The target is a CoA-binding domain-containing protein.

Target sequence: MYMNDIDNNSDDELKRIYSLKNIAVVGMSPTEGKPSNYVPKYLIERGYNIIPVNPIYEEILGNKSYPKVSDIPYHVDIVDIFRKSEDVLPVVQDAILKNGIKVIWMQLGIHNKEAKEIAEKKDIGVIYNRCILKEHQRLF

Starting minibinder sequence: RPLTEEEKKDIADDYLFGGVDFDQLVRRLKREAPPDDREEIIRMIIELLKMFGVEGIDEEKMLAAVR

Predicted structure:
């Protein structure tokens, strides 16, 4: 089913989501030019607290990188996901082990229906197939 | 020529997080990496897939693909 007109992602709802400051970025990269680099870099410049989640690297853009979301010893509001759609489910299964997650955000071209369903059963908001940078630029 | 640590990590990152499939990974490794580095990168990928909880990994098949 085509879902890009889901009304639960209204501009007022998105603005409330952007008031949340602690964002774990799954698949964040130190490589300039990749969306998984310039997207979190943009958010850092806008005052968000960015927590890299990538087991390949110990540190990205001056921030300690964690292997999994559940390894982060701090509060996380938003989990922003740069993984292939077929690989998203394990990320969300791990992320929901943390209490307090408000939003699962799947980047452009990324959607996993099963991951969306398990997040929603925990009353976690889901955004998919949207760029967190582009929506921010549009609203601010 | 031997790859830098940064180049090895970038190749693994593209496969695990960058949307590169296994055939694309193998072609890149054969084009850009000496055999020792190919095996090293594949072993790194296997360890990370195991950490993610991926089951049914055919390690011998993956290693053979880059020889």
């Amino acid at each position: 089913m085509y879902m890009n007109d889901i009304d639960n992602n209204s501009d007022d709802e998105l603005k409330r989501i952007y008031s949340l400051k602690n964002i774990a970025v799954v698949g964040m990269s130190p490589t300039e030019g990749k969306p998984s680099n310039y997207v979190p870099k943009y958010l850092i410049e806008r005052g968000y607290n960015i927590i890299p989640v990538n087991p390949i690297y110990e540190e990205i853009l001056g921030n300690k990188s964690y292997p999994k979301v559940s390894d982060i010893p701090y509060h996380v509001d938003i989990v922003d996901i740069f993984r292939k759609s077929e690989d998203v489910l394990p990320v969300v299964q791990d992320a929901i082990l943390k209490n307090g997650i408000k939003v699962i955000w799947m980047q452009l071209g990324i959607h996993n229906k099963e991951a969306k369903e398990i997040a929603e059963k925990k009353d976690i908001g889901v955004i998919y197939n949207r760029c967190i940078l582009k929506e921010h630029q549009r609203l601010f | 020529r031997p790859l830098t640590e940064e180049e090895k990590k970038d190749i693994a990152d593209d496969y695990l997080f960058g949307g590169v499939d296994f055939d694309q990974l193998v072609r890149r490794l054969k084009r850009e990496a000496p055999p020792d580095d190919r095996e090293e990168i594949i072993r790194m990928i296997i360890e990370l897939l195991k950490m993610f909880g991926v089951e049914g990994i055919d390690e011998e098949k993956m290693l053979a693909a880059v020889r």

All structures and outcomes are computed rather than measured, with each substitution's effect inferred from the predicted interface.

## Design 1: G19L

G19L replaces a binder loop glycine that only grazes target Lys84. The variant ranks lower, and the starting sequence remains the working design. The binder cannot be placed reliably on the target, so contacts offer no explanation. The loop may need the small size or backbone freedom of glycine.

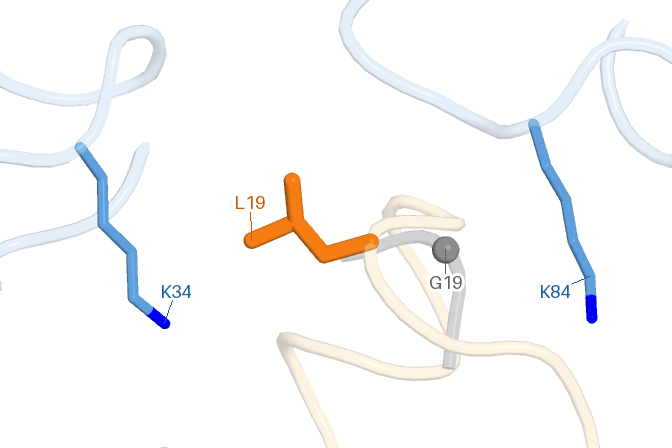
G19L near target Lys34 and Lys84, with the old residue in gray, the new side chain in orange and target residues in blue. Throughout, dashed lines are the polar contacts of just the one model drawn; only those that persist from model to model count as bonds in the text.

## Design 2: K9R

Binder Lys9, in helix 1, lies against target Ile56 and Tyr57, and K9R preserves its positive charge. Predicted affinity decreases, and lysine is retained. Arginine rests on the same target residues, so the contacts do not explain the loss, although its broader end group may fit less comfortably.

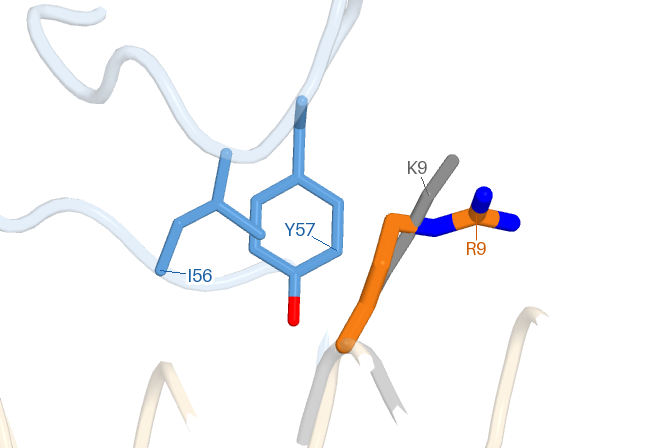
K9R beside target Ile56 and Tyr57.

## Design 3: L49Q

L49Q substitutes glutamine for a helix 3 leucine that has no consistent contact with the target. The variant ranks far higher and becomes the working design. Binder Gln49 forms hydrogen bonds with target Arg83 and Asp87. An amide can accept a hydrogen bond from arginine and donate one to aspartate, which probably suits this charged patch better than a hydrocarbon side chain.

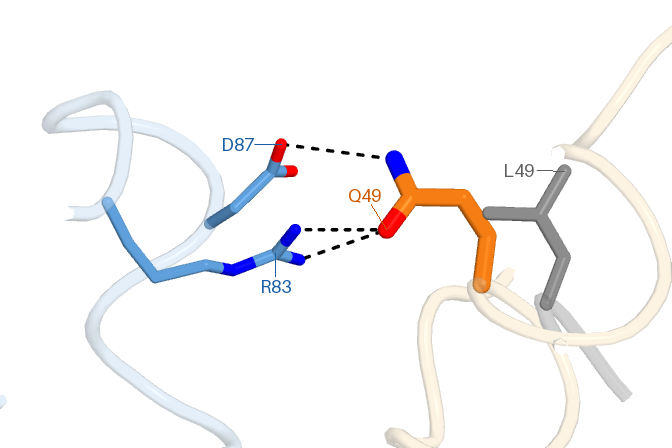
L49Q with target Arg83 and Asp87.

## Design 4: L48V

In helix 3, binder Leu48 sits against target Pro55 and Ile56, and L48V shortens it. The substitution is predicted to be neutral and is not carried forward. Valine still reaches target Pro55 but not Ile56, while binder Phe52 gains contact with target Val91. These changes in nonpolar packing may offset each other.

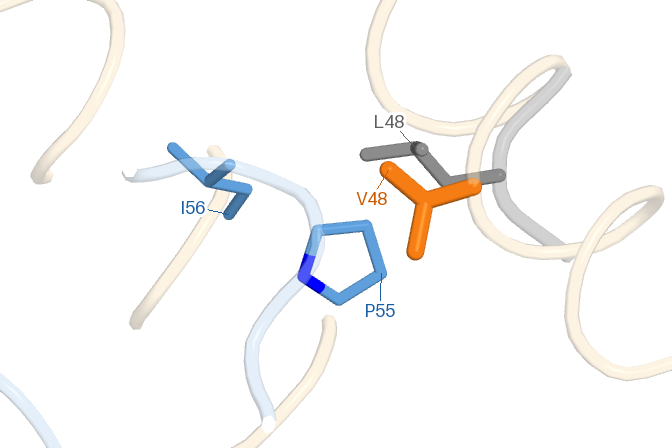
L48V next to target Pro55 and Ile56.

## Design 5: D14I

D14I puts isoleucine in place of binder Asp14, a helix 1 residue that forms a salt bridge with target Lys34. Predicted affinity decreases sharply, so aspartate stays. Isoleucine still touches the target lysine but offers nothing to its charged amino group. The missing polar interaction is a likely cause.

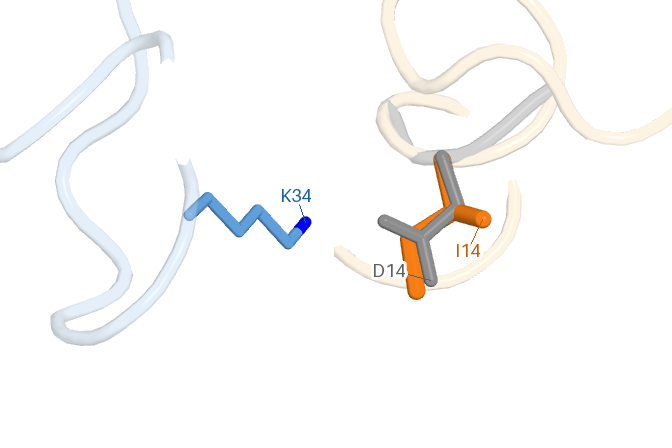
D14I alongside target Lys34.

## Design 6: D13E

Binder Asp13, in helix 1, hydrogen-bonds to target Ser29 and Asn54, forms a salt bridge with Lys34, and lies against Ile56 and Tyr57. D13E lengthens it by a methylene group. This is predicted to be strongly deleterious and is set aside. No dependable arrangement of the complex emerges. Because the charge is unchanged, the site probably depends on precise placement of the carboxylate.

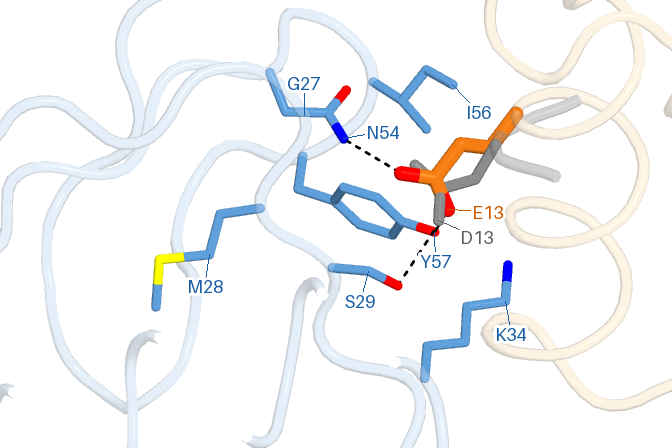
D13E among target residues including Ser29, Lys34, Asn54, Ile56 and Tyr57.

## Design 7: F17L

F17L removes the ring of binder Phe17, which extends from helix 1 to meet target Gly27, Asn54, Pro55, Ile56 and Arg83. The variant ranks far lower, and phenylalanine is kept. Leucine touches only target Gly27 and Phe82. Binder Asp13 also loses its hydrogen bond to target Ser29, its salt bridge with Lys34 and its contact with Tyr57. The ring therefore appears both to fill this site and to hold the neighboring polar network in register.

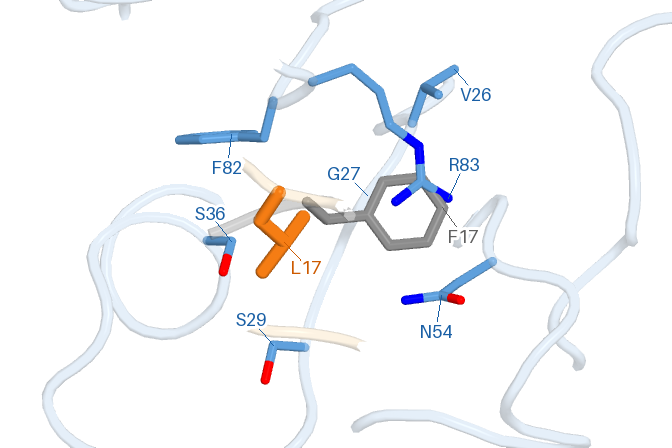
F17L with surrounding target residues, including Gly27, Asn54, Phe82 and Arg83.

## Design 8: M44Y

Binder Met44, in helix 3, makes no sustained contact with the target, and M44Y gives the position an aromatic ring. Predicted affinity increases, and M44Y joins L49Q in the working design. Tyrosine reaches target Ile56, and covering more of that nonpolar side chain plausibly accounts for the gain.

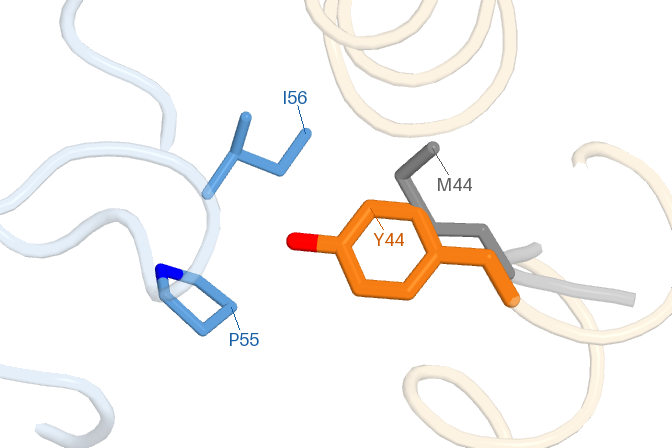
M44Y near target Pro55 and Ile56.

## Design 9: D14N

D14N converts binder Asp14, a salt-bridge partner of target Lys34, to an uncharged amide of similar size. The substitution is predicted to be tolerated, with essentially no change in rank, and is not adopted. Asparagine hydrogen-bonds to the same lysine, although binder Asp10 loses its hydrogen bond to target Thr31. Taken with D14I, this suggests that position 14 needs a polar partner for the lysine more than a full charge.

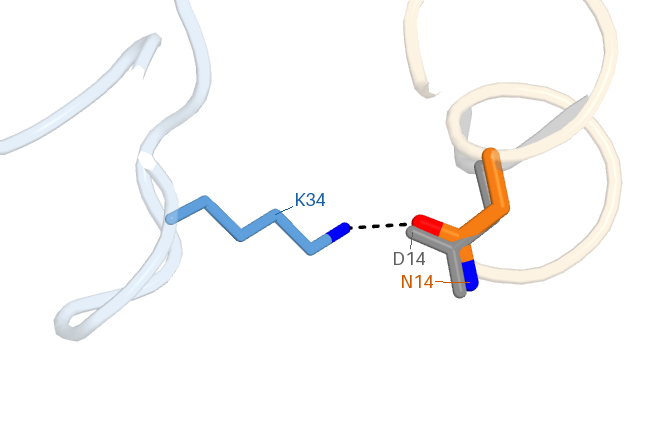
D14N beside target Lys34.

## Design 10: D10E and Y44N

D10E lengthens binder Asp10, which hydrogen-bonds from helix 1 to target Thr31 and forms a salt bridge with Lys34. Y44N simultaneously removes the ring resting on target Ile56. The pair ranks lower and is dropped. Binder Glu10 only brushes target Thr31, Lys34 and Tyr57, and binder Asn44 makes no lasting contact across the interface. Either the lost polar interactions or the lost packing could be responsible.

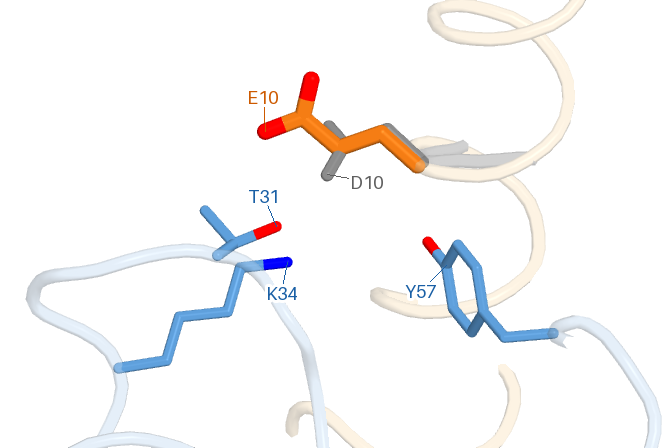
D10E with target Thr31, Lys34 and Tyr57.

## Design 11: D10S and Y44K

D10S and Y44K alter the same binder positions, replacing the aspartate that engages target Thr31 and Lys34 and the tyrosine that meets target Ile56. Together they are predicted to be damaging, leaving the working design unchanged. Serine makes only marginal contact with target Tyr57, and lysine finds no regular partner. Both positions again lose their interactions, so their contributions cannot be separated.

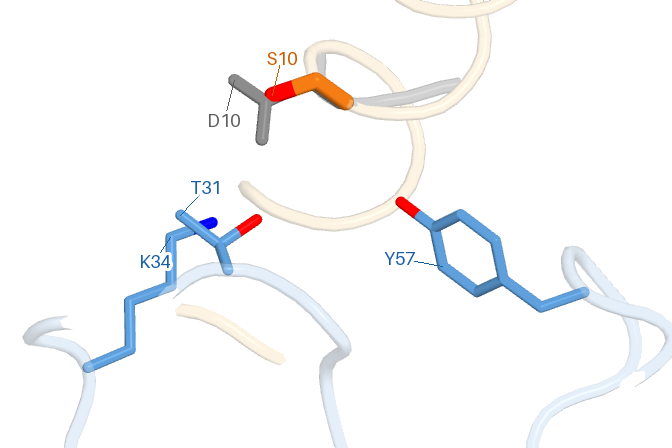
D10S near target Thr31, Lys34 and Tyr57.

## Design 12: D13H

D13H places an imidazole ring where binder Asp13 engages target Ser29, Lys34, Asn54, Ile56 and Tyr57. Predicted affinity decreases, and aspartate is retained. Histidine keeps the hydrogen bond to target Asn54 and leans against Gly27 and Ser29, but lacks the Ser29 hydrogen bond and the Lys34 salt bridge. Together with D13E, this points to a preference for a side chain that is both short and acidic.

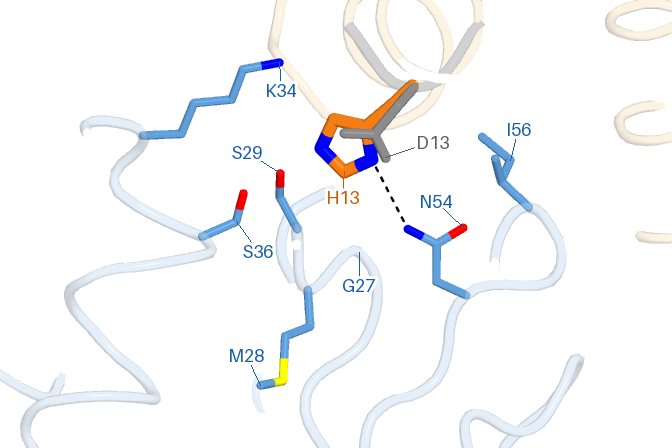
D13H among target residues including Gly27, Ser29, Lys34 and Asn54.

## Design 13: Y44F and Q49H

Y44F removes the hydroxyl from the binder tyrosine lying on target Ile56, while Q49H replaces the glutamine bonded to target Arg83 and Asp87. This design ranks lower, and neither substitution is kept. Phenylalanine preserves the contact with target Ile56, but histidine bonds only to Arg83, and binder Phe52 loses contact with that arginine. Poorer interactions around the arginine are a plausible cause, though a role for the missing hydroxyl cannot be excluded.

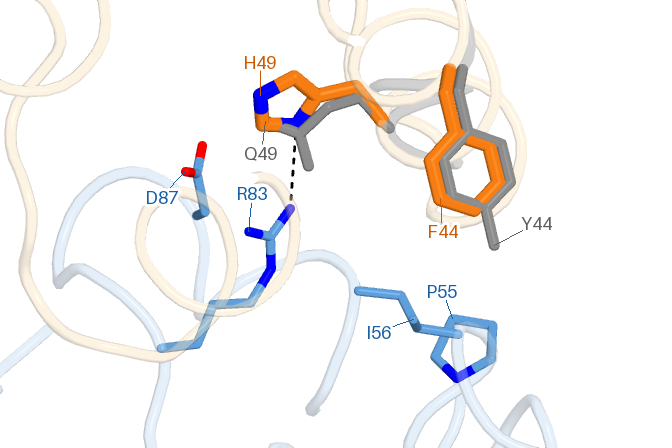
Y44F and Q49H with target Pro55, Ile56, Arg83 and Asp87.

## Design 14: I45V and F52M

Both substitutions fall in helix 3. I45V trims a residue with no persistent target contact, and F52M replaces a ring that lies against target Pro55 and Arg83. The combination is predicted to be beneficial, and both enter the working design. Valine likewise stays out of regular contact, methionine keeps the partners of the ring, and binder Met51 gains contact with target Lys68. A flexible side chain at position 52 may let the helix settle more closely, but neither substitution can be credited alone.

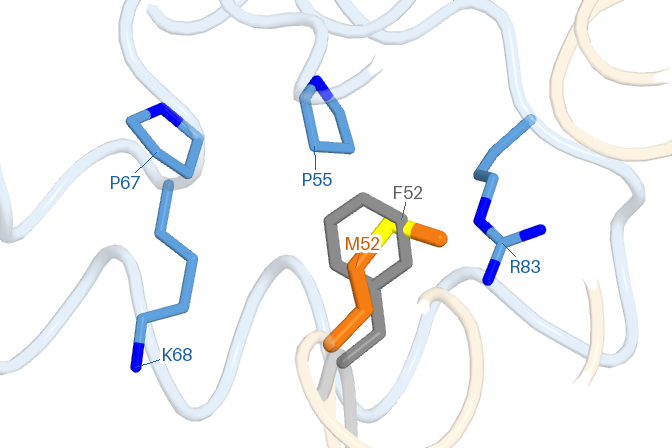
F52M with target Pro55, Pro67, Lys68 and Arg83.

## Design 15: Q49W and M51F

In the working design, binder Gln49 now hydrogen-bonds to target Arg83 alone, and binder Met51, also in helix 3, rests on target Pro55, Pro67 and Lys68. Q49W and M51F make both positions aromatic. Predicted affinity decreases steeply, and the pair is rejected. Tryptophan merely skims target Arg83, with no hydrogen bond, while phenylalanine retains Pro67 and Lys68 but loses Pro55. Either rigid ring may fit poorly where a flexible side chain served.

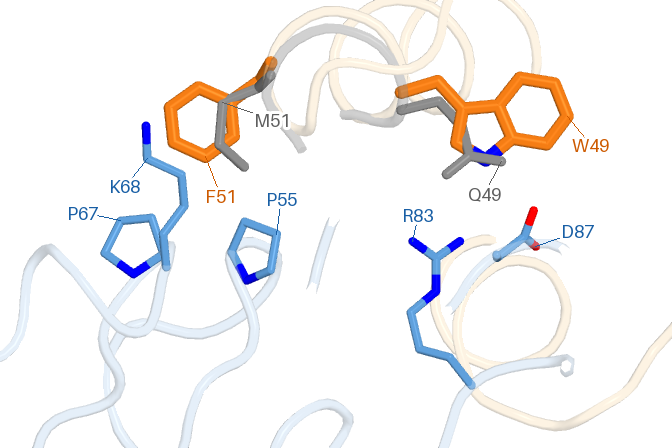
Q49W and M51F near target Pro55, Pro67, Lys68, Arg83 and Asp87.

## Design 16: L16D and M52Q

L16D introduces a charge at binder Leu16, in helix 1, which makes a backbone hydrogen bond with target Arg83. M52Q replaces the methionine touching target Pro55 and Arg83. The design is predicted to be highly deleterious and is discarded. The modelled complex is too uncertain for new contacts to be assigned. Exchanging nonpolar side chains for polar ones could disturb the interface, the binder's own fold, or both.

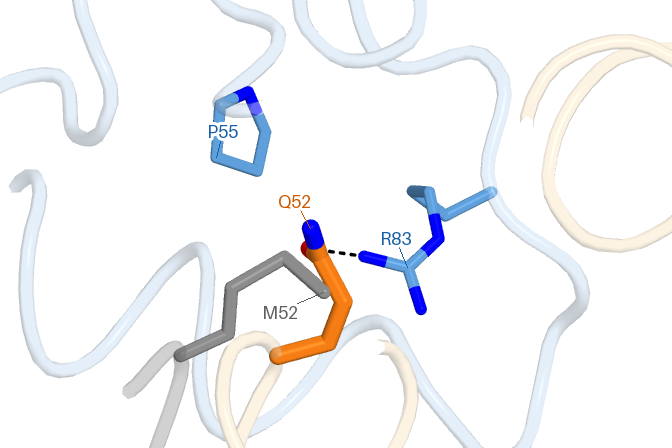
M52Q beside target Pro55 and Arg83.

## Design 17: A12I

A12I enlarges binder Ala12, a helix 1 residue that scarcely reaches target Ile56. Predicted affinity is about the same, and alanine stays. The new side chain and binder Phe17 both gain contact with target Ile56, whereas binder Leu48 loses it. The extra bulk seems to redistribute packing without adding to it.

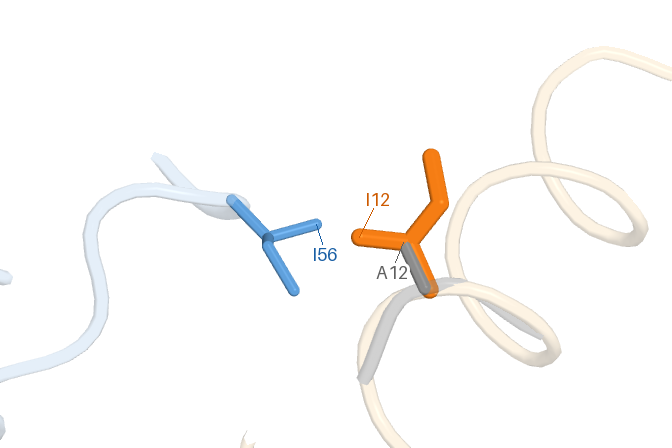
A12I next to target Ile56.

## Design 18: D14E and Y44G

D14E lengthens binder Asp14, which pairs with target Lys34. Y44G removes the side chain of binder Tyr44, now in only light contact with target Pro55 and Ile56. The variant ranks far lower and is not retained. Glutamate keeps the salt bridge, and glycine makes no stable target contact. Binder Asp10 loses its hydrogen bond to target Thr31, and binder Met51 parts from target Pro55 and Lys68, although binder Leu16 gains contact with target Ile56. Glycine may loosen helix 3, or the longer acid may shift helix 1, and the two effects cannot be distinguished.

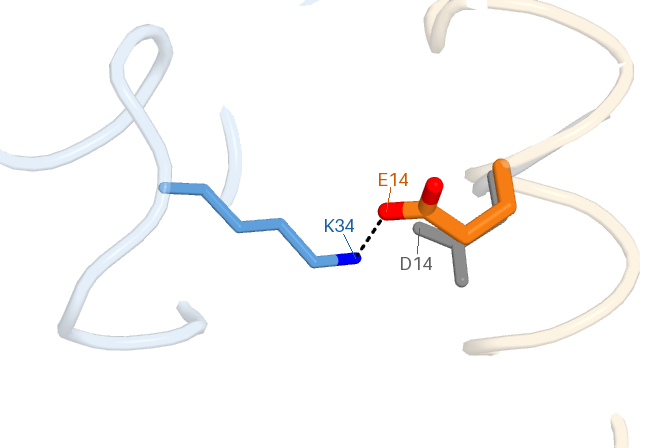
D14E alongside target Lys34.

## Final design and target preferences

Design 14, carrying M44Y, I45V, L49Q and F52M, is the best overall. It ranks far higher than the starting sequence, and its interface is predicted with confidence.

Final sequence: RPLTEEEKKDIADDYLFGGVDFDQLVRRLKREAPPDDREEIIRYVIELQKMMGVEGIDEEKMLAAVR

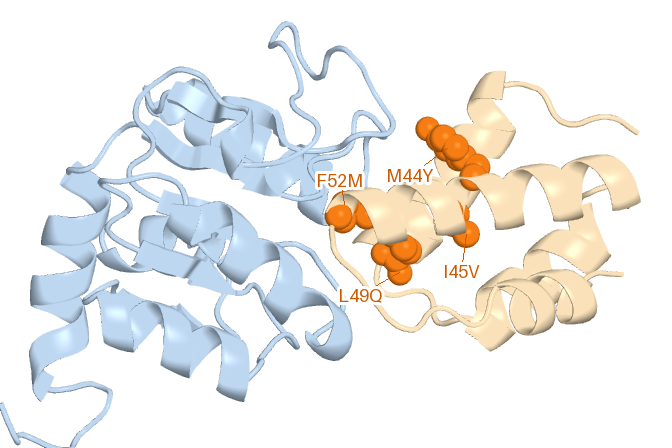
The whole final complex, with the target in pale blue, the binder in pale orange and side chains that differ from the start as orange spheres.

On binder helix 1, the predictions favor short polar side chains around target Lys34. Position 13 appears to need aspartate, position 14 accepts aspartate or asparagine, and Asp10 also reaches target Thr31. Binder Phe17 supplies an aromatic ring against target Gly27, Asn54, Pro55 and Arg83, while binder Lys9 covers target Ile56 and Tyr57. Backbone hydrogen bonds link binder Tyr15 and Val20 to target Lys84, and binder Leu16 to target Arg83.

On helix 3, the predictions favor glutamine at position 49, facing target Arg83, and largely nonpolar side chains over target Pro55 and Ile56: tyrosine at 44, leucine or valine at 48, and methionine at 51 and 52. The preferences at binder positions 10, 51 and 52 rest only on paired substitutions and are less certain.

The predictions disfavor a larger residue at binder position 13, isoleucine at 14, leucine at 17 or 19, and arginine at 9. On the weaker evidence of paired changes, they also argue against bulky rings at 49 and 51, polar replacements at 16 and 52, and loss of the ring at 44.